Student: The target is a DUF3227 domain-containing protein from unclassified Candidatus Bathyarchaeota, possibly just one domain of it: MFIQKSFEVGMVTQKMETFKKALIEAVDEGLLMLGENGRDVVYFRLKQSYALQKEDISGHPEIFVECLRSIFGSGAEVIERAVIKCLYSKLGIEFNAKKGFGFLEYLKEARKAFEEKAN

The starting design is a 79-residue minibinder: SEFMEELEKHLKRMRDELEEVRELVKNGSPELRKKALKEAKKFLRKRFKVFIIAAEEKGIDEDDIEEAEEMFEEFLEEN

Here is the predicted structure of the unmutated complex.
């Protein structure tokens, strides 16, 4: 019982860390359209104005979206879409544009699809 | 137009951010002030490019985009 529960916790933790790492990488790559300095400005704003470190974006994606909107206005959609497409690619999930889906809806879809993927 | 209204709001936010940068470095050396403003304007160009990419994807007319680009360059020269 203890060994089986320890393995189950280890698998869940590893899958969560894989998704988290994929999202961080996708955010890095999406923000690179701004150059390395521009990306770092966004991370600085996120930390200073929104109290969120890049490592914690997966737990509070709505705050990340709010930060992007405060900087880029409607242009945030360009960065959001780049991040989502990159995330889907890293997770091996097919991206299909859907009406009414923004960053948060796509992120929820990706998390669910990734959690449902077999070993 | 909604595009031009969004552009004006965007430029106003950018102007406010440049003034914030100036305030933050007002007691710095001339070299620090110049570098800080140069880096701030470099980031504003990246933000504007993202705004234009979004406008192109929405199908905003090319003449309006060209006007927006001219207004942004004028903004940078004035600020």
């Amino acid at each position: 019982m203890f060994i089986q529960k320890s393995f189950e916790v280890g698998m869940v933790t590893q899958k969560m860390e894989t998704f988290k790492k994929a999202l961080i990488e996708a955010v890095d790559e999406g923000l690179l359209m701004l150059g390395e300095n521009g990306r770092d400005v966004v991370y600085f704003r996120l930390k200073q104005s929104y109290a969120l470190q890049k490592e914690d974006i997966s737990g509070h994606p709505e705050i990340f979206v709010e930060c992007l909107r405060s900087i880029f206005g409607s242009g945030a959609e360009v960065i959001e879409r780049a991040v989502i497409k990159c995330l889907y690619s890293k997770l091996g999930i097919e991206f299909n544009a859907k009406k009414g889906f923004g960053f948060l809806e796509y992120l929820k879809e990706a998390r669910k699809a990734f959690e449902e993927k077999a070993n | 137009s909604e595009f031009m209204e969004e552009l004006e709001k965007h430029l106003k936010r950018m102007r406010d951010e440049l003034e914030e940068v100036r305030e933050l470095v007002k007691n710095g050396s001339p070299e620090l002030r110049k570098k800080a403003l140069k880096e701030a304007k470099k980031f504003l160009r990246k933000r504007f490019k993202v705004f234009i990419i979004a406008a192109e994807e929405k199908g905003i007319d090319e003449d309006d985009i060209e006007e927006a680009e001219e207004m942004f360059e004028e903004f940078l020269e004035e600020n």

Where do they meet?

Tutor: On a mostly helical target surface, where hydrophobic Leu34, Val41, Ile71, Phe72 and Val78 lie alongside Gly38, Gly75 and the positively charged Arg45 and Arg81. The binder's second helix covers the hydrophobic patch with Phe43, Lys46, Arg47, Val50 and Ile53, and pairs Glu57 with target Arg81. From its first helix, Glu6 hydrogen-bonds to target Ser74, His10 rests against target Phe72, and Glu17 forms a salt bridge with target Arg45. All structures and binding effects here are computed estimates that only experiments could confirm.

Student: What does Glu17Asp do in the binder's first helix?

Tutor: It is expected to enhance affinity, and it is carried forward. Aspartate keeps the salt bridge to target Arg45 with a side chain one carbon shorter. It may lose less freedom on pairing, though the contacts themselves show no difference.

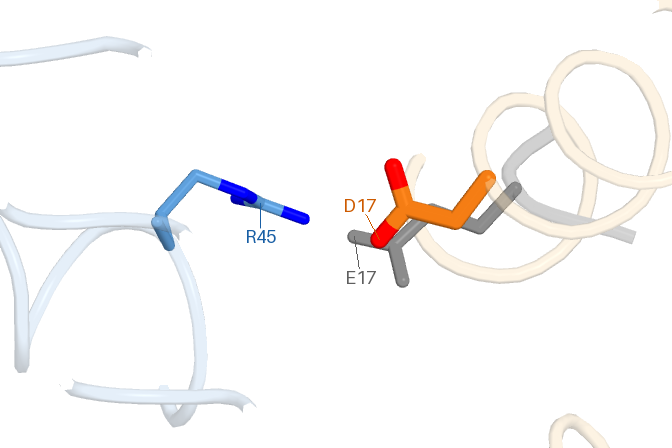
Glu17Asp is shown beside target Arg45, with the old side chain gray, the new one orange and target residues blue. Throughout, dashed lines are the polar contacts of just the one model drawn; the text counts only contacts that most of the models share.

Student: And Val50Ala, in the second helix?

Tutor: It scores far below the best design so far. Valine sits against target Phe72 and Gly75, whereas the mutant has no reliable predicted placement. Removing valine's methyl branches probably leaves a gap in the hydrophobic interface.

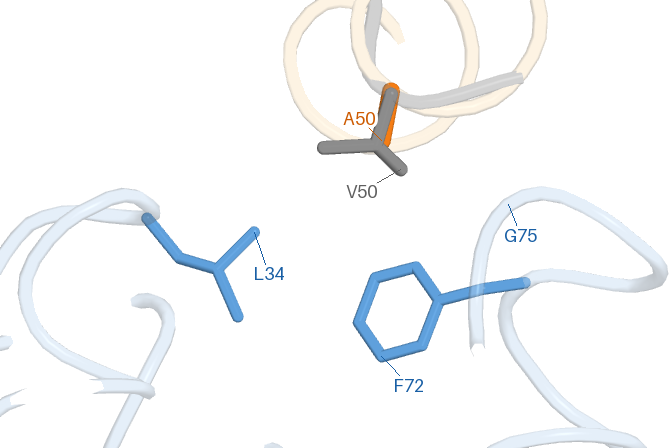
Val50Ala is overlaid on the earlier design's pose, near target Leu34, Phe72 and Gly75.

Student: What about Ala54Ile, a turn along that helix?

Tutor: The calculation strongly disfavors it. Alanine only grazes target Ser74, Gly75 and Val78, and with isoleucine the binding arrangement becomes uncertain. A light contact need not mean spare room: a branched side chain may crowd the target's backbone.

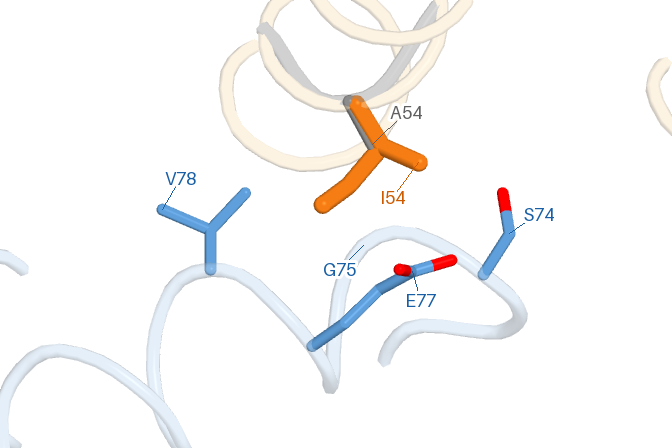
Ala54Ile is overlaid on the earlier pose, near target Ser74, Gly75, Glu77 and Val78.

Student: How does Arg47Lys fare?

Tutor: It comes out behind in the prediction. The binder's arginine lies against target Ile71 and Phe72 and hydrogen-bonds to the Ile71 backbone, despite the nearby positive charge of target Arg45. The mutant cannot be placed with confidence. Lysine preserves the charge, so arginine's reach and flat, hydrogen-bonding tip may be what matter.

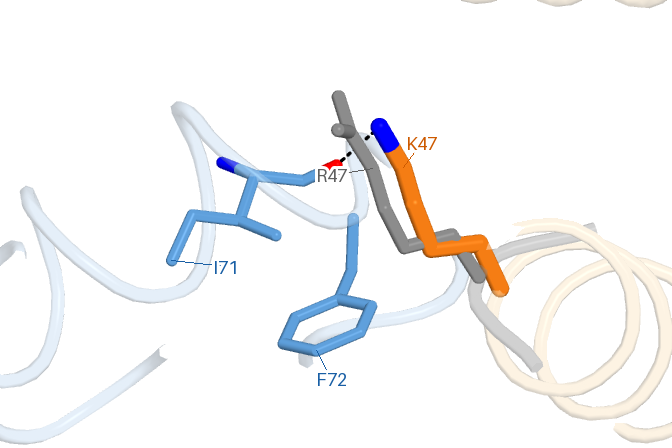
Arg47Lys appears with target Ile71 and Phe72.

Student: What happens with Arg13Met/Asp17Gln/Lys46His?

Tutor: That mutant is far inferior by the score, with no dependable structure for the complex. Beforehand, binder Arg13 brushes target Ser70, Asp17 pairs with target Arg45, and Lys46 lies against target Leu34 and hydrogen-bonds to its backbone. Neutral glutamine cannot form a salt bridge and histidine lacks lysine's reach, but the mutations' effects cannot be separated.

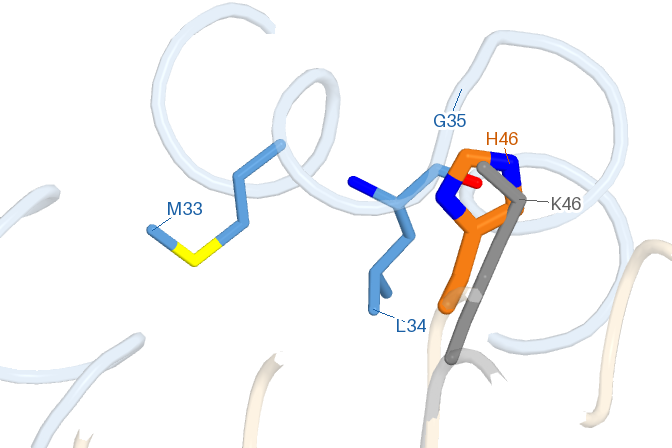
Lys46His appears with target Met33, Leu34 and Gly35.

Student: And Phe51Glu, in the second helix?

Tutor: It is expected to reduce affinity sharply. Phenylalanine makes only glancing contact with target Phe72, Ser74 and Gly75, yet the mutant finds no clear position. The ring may support the binder's own fold, or a charge may be costly beside this hydrophobic patch.

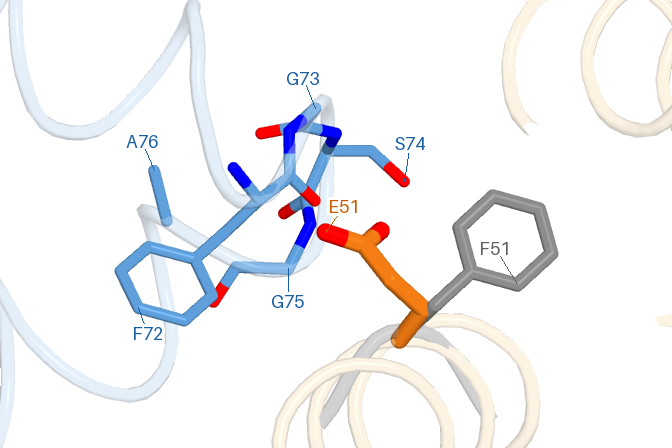
Phe51Glu is overlaid on the earlier pose, beside target residues Phe72 through Ala76.

Student: How about Phe43Tyr/Ile53Lys/Ala54Arg?

Tutor: It falls far behind in the prediction, and its placement is unresolved. Binder Phe43 normally nestles among target Gly38, Val41, Ile71 and Phe72, while Ile53 meets target Val78 and Ala54 skims the surface nearby. Each mutation brings a polar or charged group toward largely nonpolar surroundings, a plausible cost, although none can be singled out.

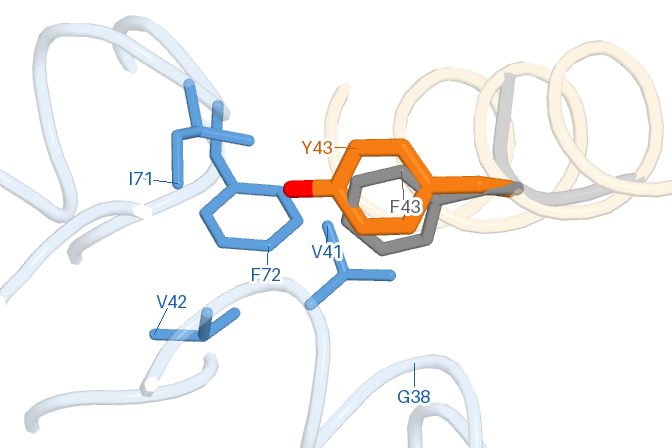
Phe43Tyr is overlaid on the earlier pose, among target Gly38, Val41, Val42, Ile71 and Phe72.

Student: What does His10Leu/Arg33Gln/Ala40Gly give?

Tutor: It scores below the best design so far, without a trustworthy binding geometry. Binder His10 leans on target Phe72, while binder Arg33 and Ala40 have no persistent target contact. Losing the ring contact could hurt, as could putting a flexible glycine in the second helix.

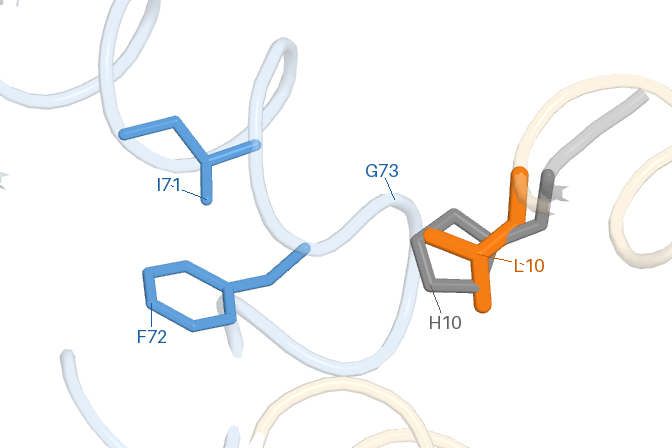
His10Leu appears with target Ile71, Phe72 and Gly73.

Student: And Asp17Leu?

Tutor: It is heavily disfavored by the calculation. Leucine resembles aspartate in shape but cannot form the salt bridge to target Arg45, and no convincing complex emerges. Since glutamate and aspartate both make that bridge, negative charge seems to be what this position needs.

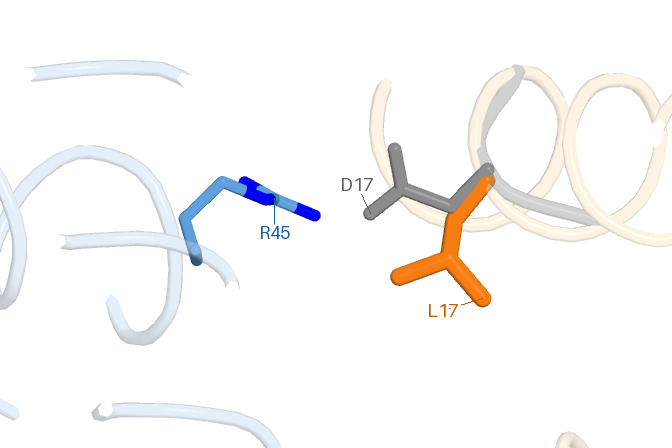
Asp17Leu is overlaid on the earlier pose, beside target Arg45.

Student: What about Glu6Tyr, early in the first helix?

Tutor: Predicted affinity drops steeply. Glutamate hydrogen-bonds to both the side chain and backbone of target Ser74, while the mutant's position is uncertain. A bulky ring with a single hydroxyl probably cannot reproduce the carboxylate's hold.

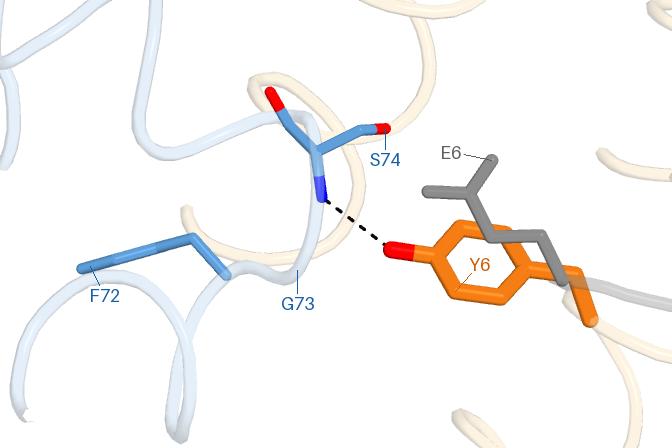
Glu6Tyr appears with target Phe72, Gly73 and Ser74.

Student: How does Ala54Leu do?

Tutor: It scores far below the best design so far. Alanine's light contact with target Ser74, Gly75 and Val78 gives way to an ill-defined complex. Leucine suits helices better than isoleucine does, so their shared outcome points toward size as the problem.

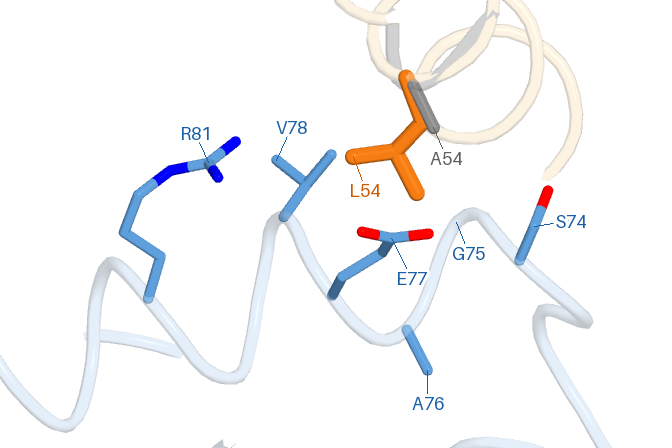
Ala54Leu is overlaid on the earlier pose, near target Ser74 through Val78 and Arg81.

Student: And Glu57Ser, late in the second helix?

Tutor: This mutant is inferior by the score and has no assured placement. Glutamate forms a salt bridge with target Arg81, and short, neutral serine presumably gives up that attraction.

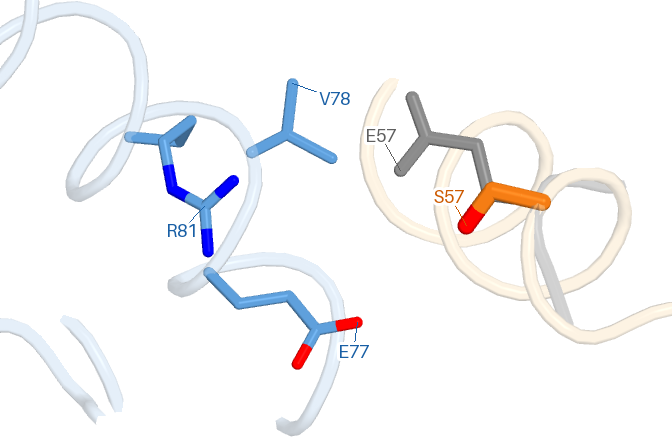
Glu57Ser appears with target Glu77, Val78 and Arg81.

Student: What does Phe75Leu do in the binder's third helix?

Tutor: It comes out ahead in the prediction and joins Asp17 in the best design so far. Neither side chain contacts the target consistently. Elsewhere, binder Arg13 gains a hydrogen bond to the backbone of target Ser70, so altered packing within the binder may adjust how the first helix sits.

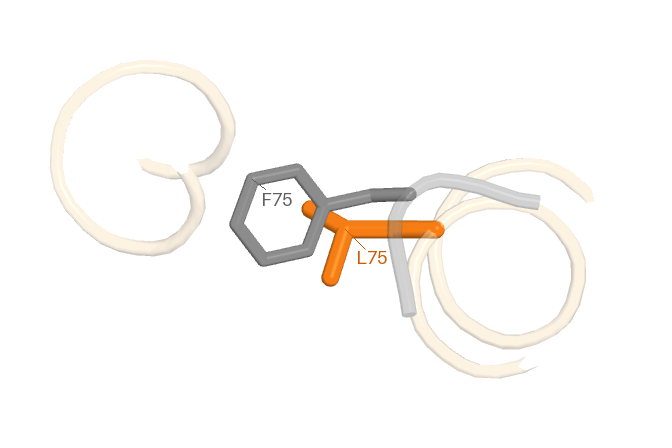
Phe75Leu is shown with no target residue close enough to draw.

Student: What about Lys12Gly/Glu39Phe/Leu44Ala?

Tutor: It is expected to enhance affinity greatly, and all three mutations are kept. Binder Glu39 only brushes target Asn37, whereas Phe39 settles against target Asn37 and Val41, plausibly extending the hydrophobic interface. Binder positions 12 and 44 have no stable target contact before or after, and Glu6 loses its hydrogen bond to the backbone of target Ser74. The new ring is an appealing explanation, but no mutant isolates it.

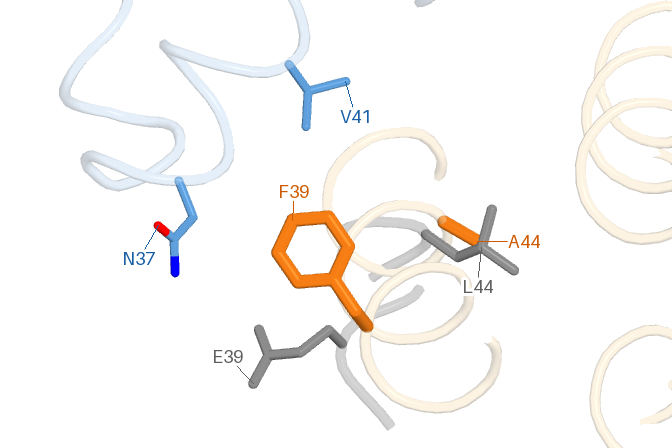
Glu39Phe and Leu44Ala appear with target Asn37 and Val41.

Student: And Asp17Tyr/Arg47Leu/Ala54Leu?

Tutor: The calculation puts it far behind, with no settled binding mode. It removes the charge that pairs with target Arg45 and the side chain that hydrogen-bonds to target Ile71, while adding bulk near target Gly75. Ala54Leu alone is strongly disfavored in an earlier design, so this says little about the other mutations.

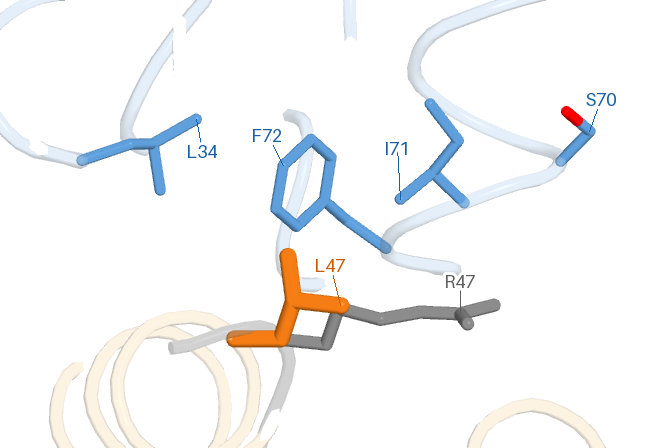
Arg47Leu appears with target Leu34, Ser70, Ile71 and Phe72.

Student: How does Val50Tyr fare?

Tutor: It is far inferior by the score. Valine fits against target Phe72 and Gly75, but the tyrosine mutant cannot be reliably positioned. Together with the alanine result, this suggests a space suited to a medium-sized hydrophobic side chain.

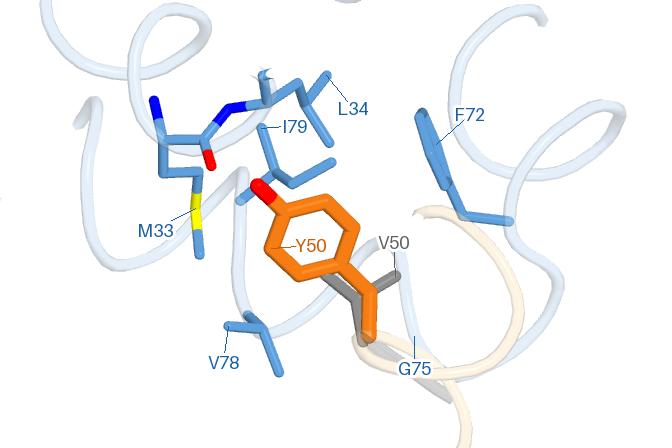
Val50Tyr is overlaid on the earlier pose, among target Met33, Leu34, Phe72, Gly75, Val78 and Ile79.

Student: What about Lys9Gln, in the first helix?

Tutor: It is favored by the calculation and carried forward. Neither residue has a lasting target contact, and a salt bridge between binder Lys58 and target Glu77 disappears, so the contacts do not explain the gain.

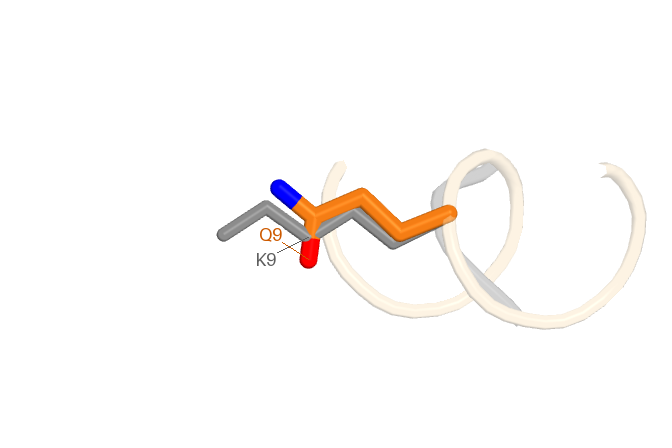
Lys9Gln is shown with no target residue near enough to include.

Student: What happens with His10Leu/Ala40Gly/Val50Tyr?

Tutor: It scores far below the best design so far. Binder Leu10 retains histidine's contact with target Phe72, and position 40 still has no regular target partner. Binder Tyr50 keeps target Gly75, trades Phe72 for Met33, Leu34 and Val78, and hydrogen-bonds to the Met33 backbone. Binder Arg47 is also no longer close to target Arg45. These contacts look attractive and do not readily explain the loss, but Val50Tyr alone also fares badly, so accommodating its ring may strain the fit.

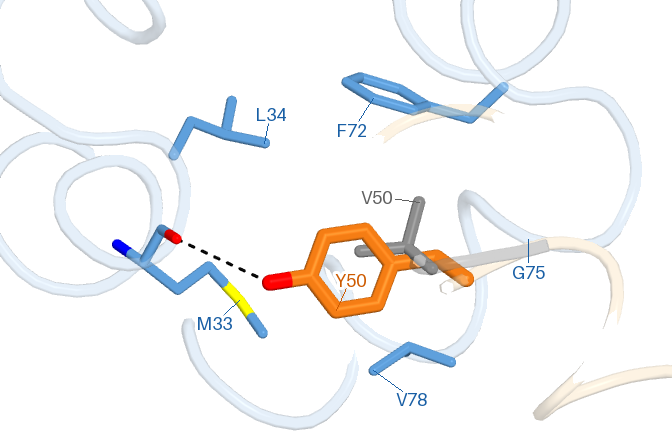
Val50Tyr appears with target Met33, Leu34, Phe72, Gly75 and Val78.

Student: And Lys34Arg, in the binder's second helix?

Tutor: It comes out about level in the prediction and is not kept. Both side chains are positive and neither steadily engages the target, consistent with little change.

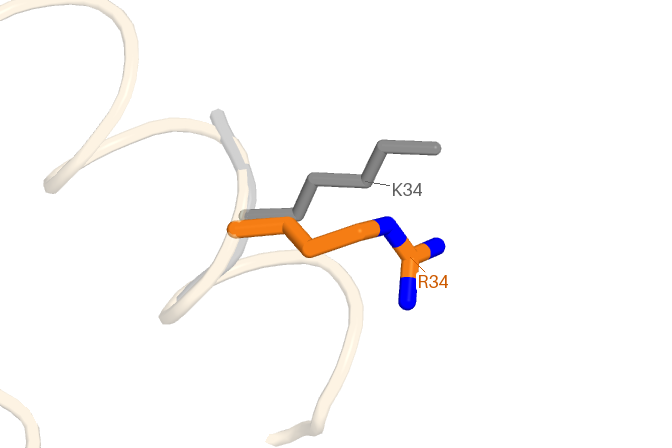
Lys34Arg is shown with no target residue within drawing range.

Student: Which design is best overall?

Tutor: The one carrying Lys9Gln/Lys12Gly/Glu17Asp/Glu39Phe/Leu44Ala/Phe75Leu. It scores far above the start and has a confidently predicted interface, in which binder Glu6 again hydrogen-bonds to the backbone of target Ser74. Its sequence is: SEFMEELEQHLGRMRDDLEEVRELVKNGSPELRKKALKFAKKFARKRFKVFIIAAEEKGIDEDDIEEAEEMFEELLEEN

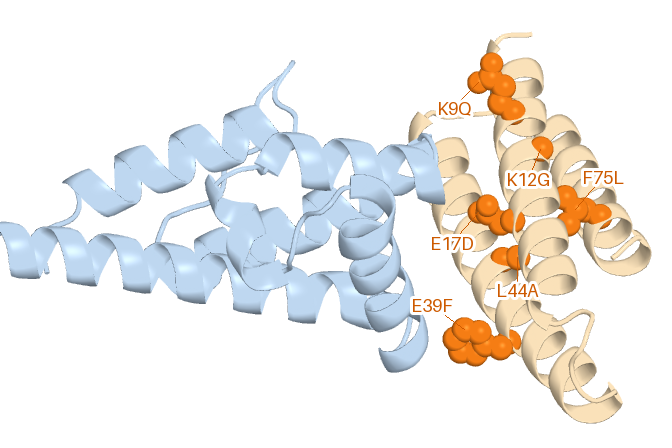
The final complex shows the target in pale blue and the binder in pale orange, with side chains that differ from the start as orange spheres.

Student: So what does this target want from a binder?

Tutor: The predictions favor a closely fitted hydrophobic face on the second helix: aromatic Phe43 against target Val41, Ile71 and Phe72, medium-sized Val50 against target Phe72 and Gly75, and Ile53 against target Val78. The binder's long Lys46 covers target Leu34, and Phe39 extends the face toward target Asn37, though the individual worth of positions 39, 43, 46 and 53 is untested. Binder Phe51 and a small Ala54 are preferred despite their light contacts.

Around that face, the predictions favor matched polar partners: aspartate at binder position 17 for target Arg45, glutamate at 57 for target Arg81, glutamate at 6 for target Ser74, and arginine at 47 for the backbone of target Ile71. Binder His10 and Arg13 add contacts to target Phe72 and Ser70, respectively. The calculations argue against removing those acidic groups, swapping binder Arg47 for lysine, putting an acid at 51, enlarging 54, or making 50 much smaller or larger.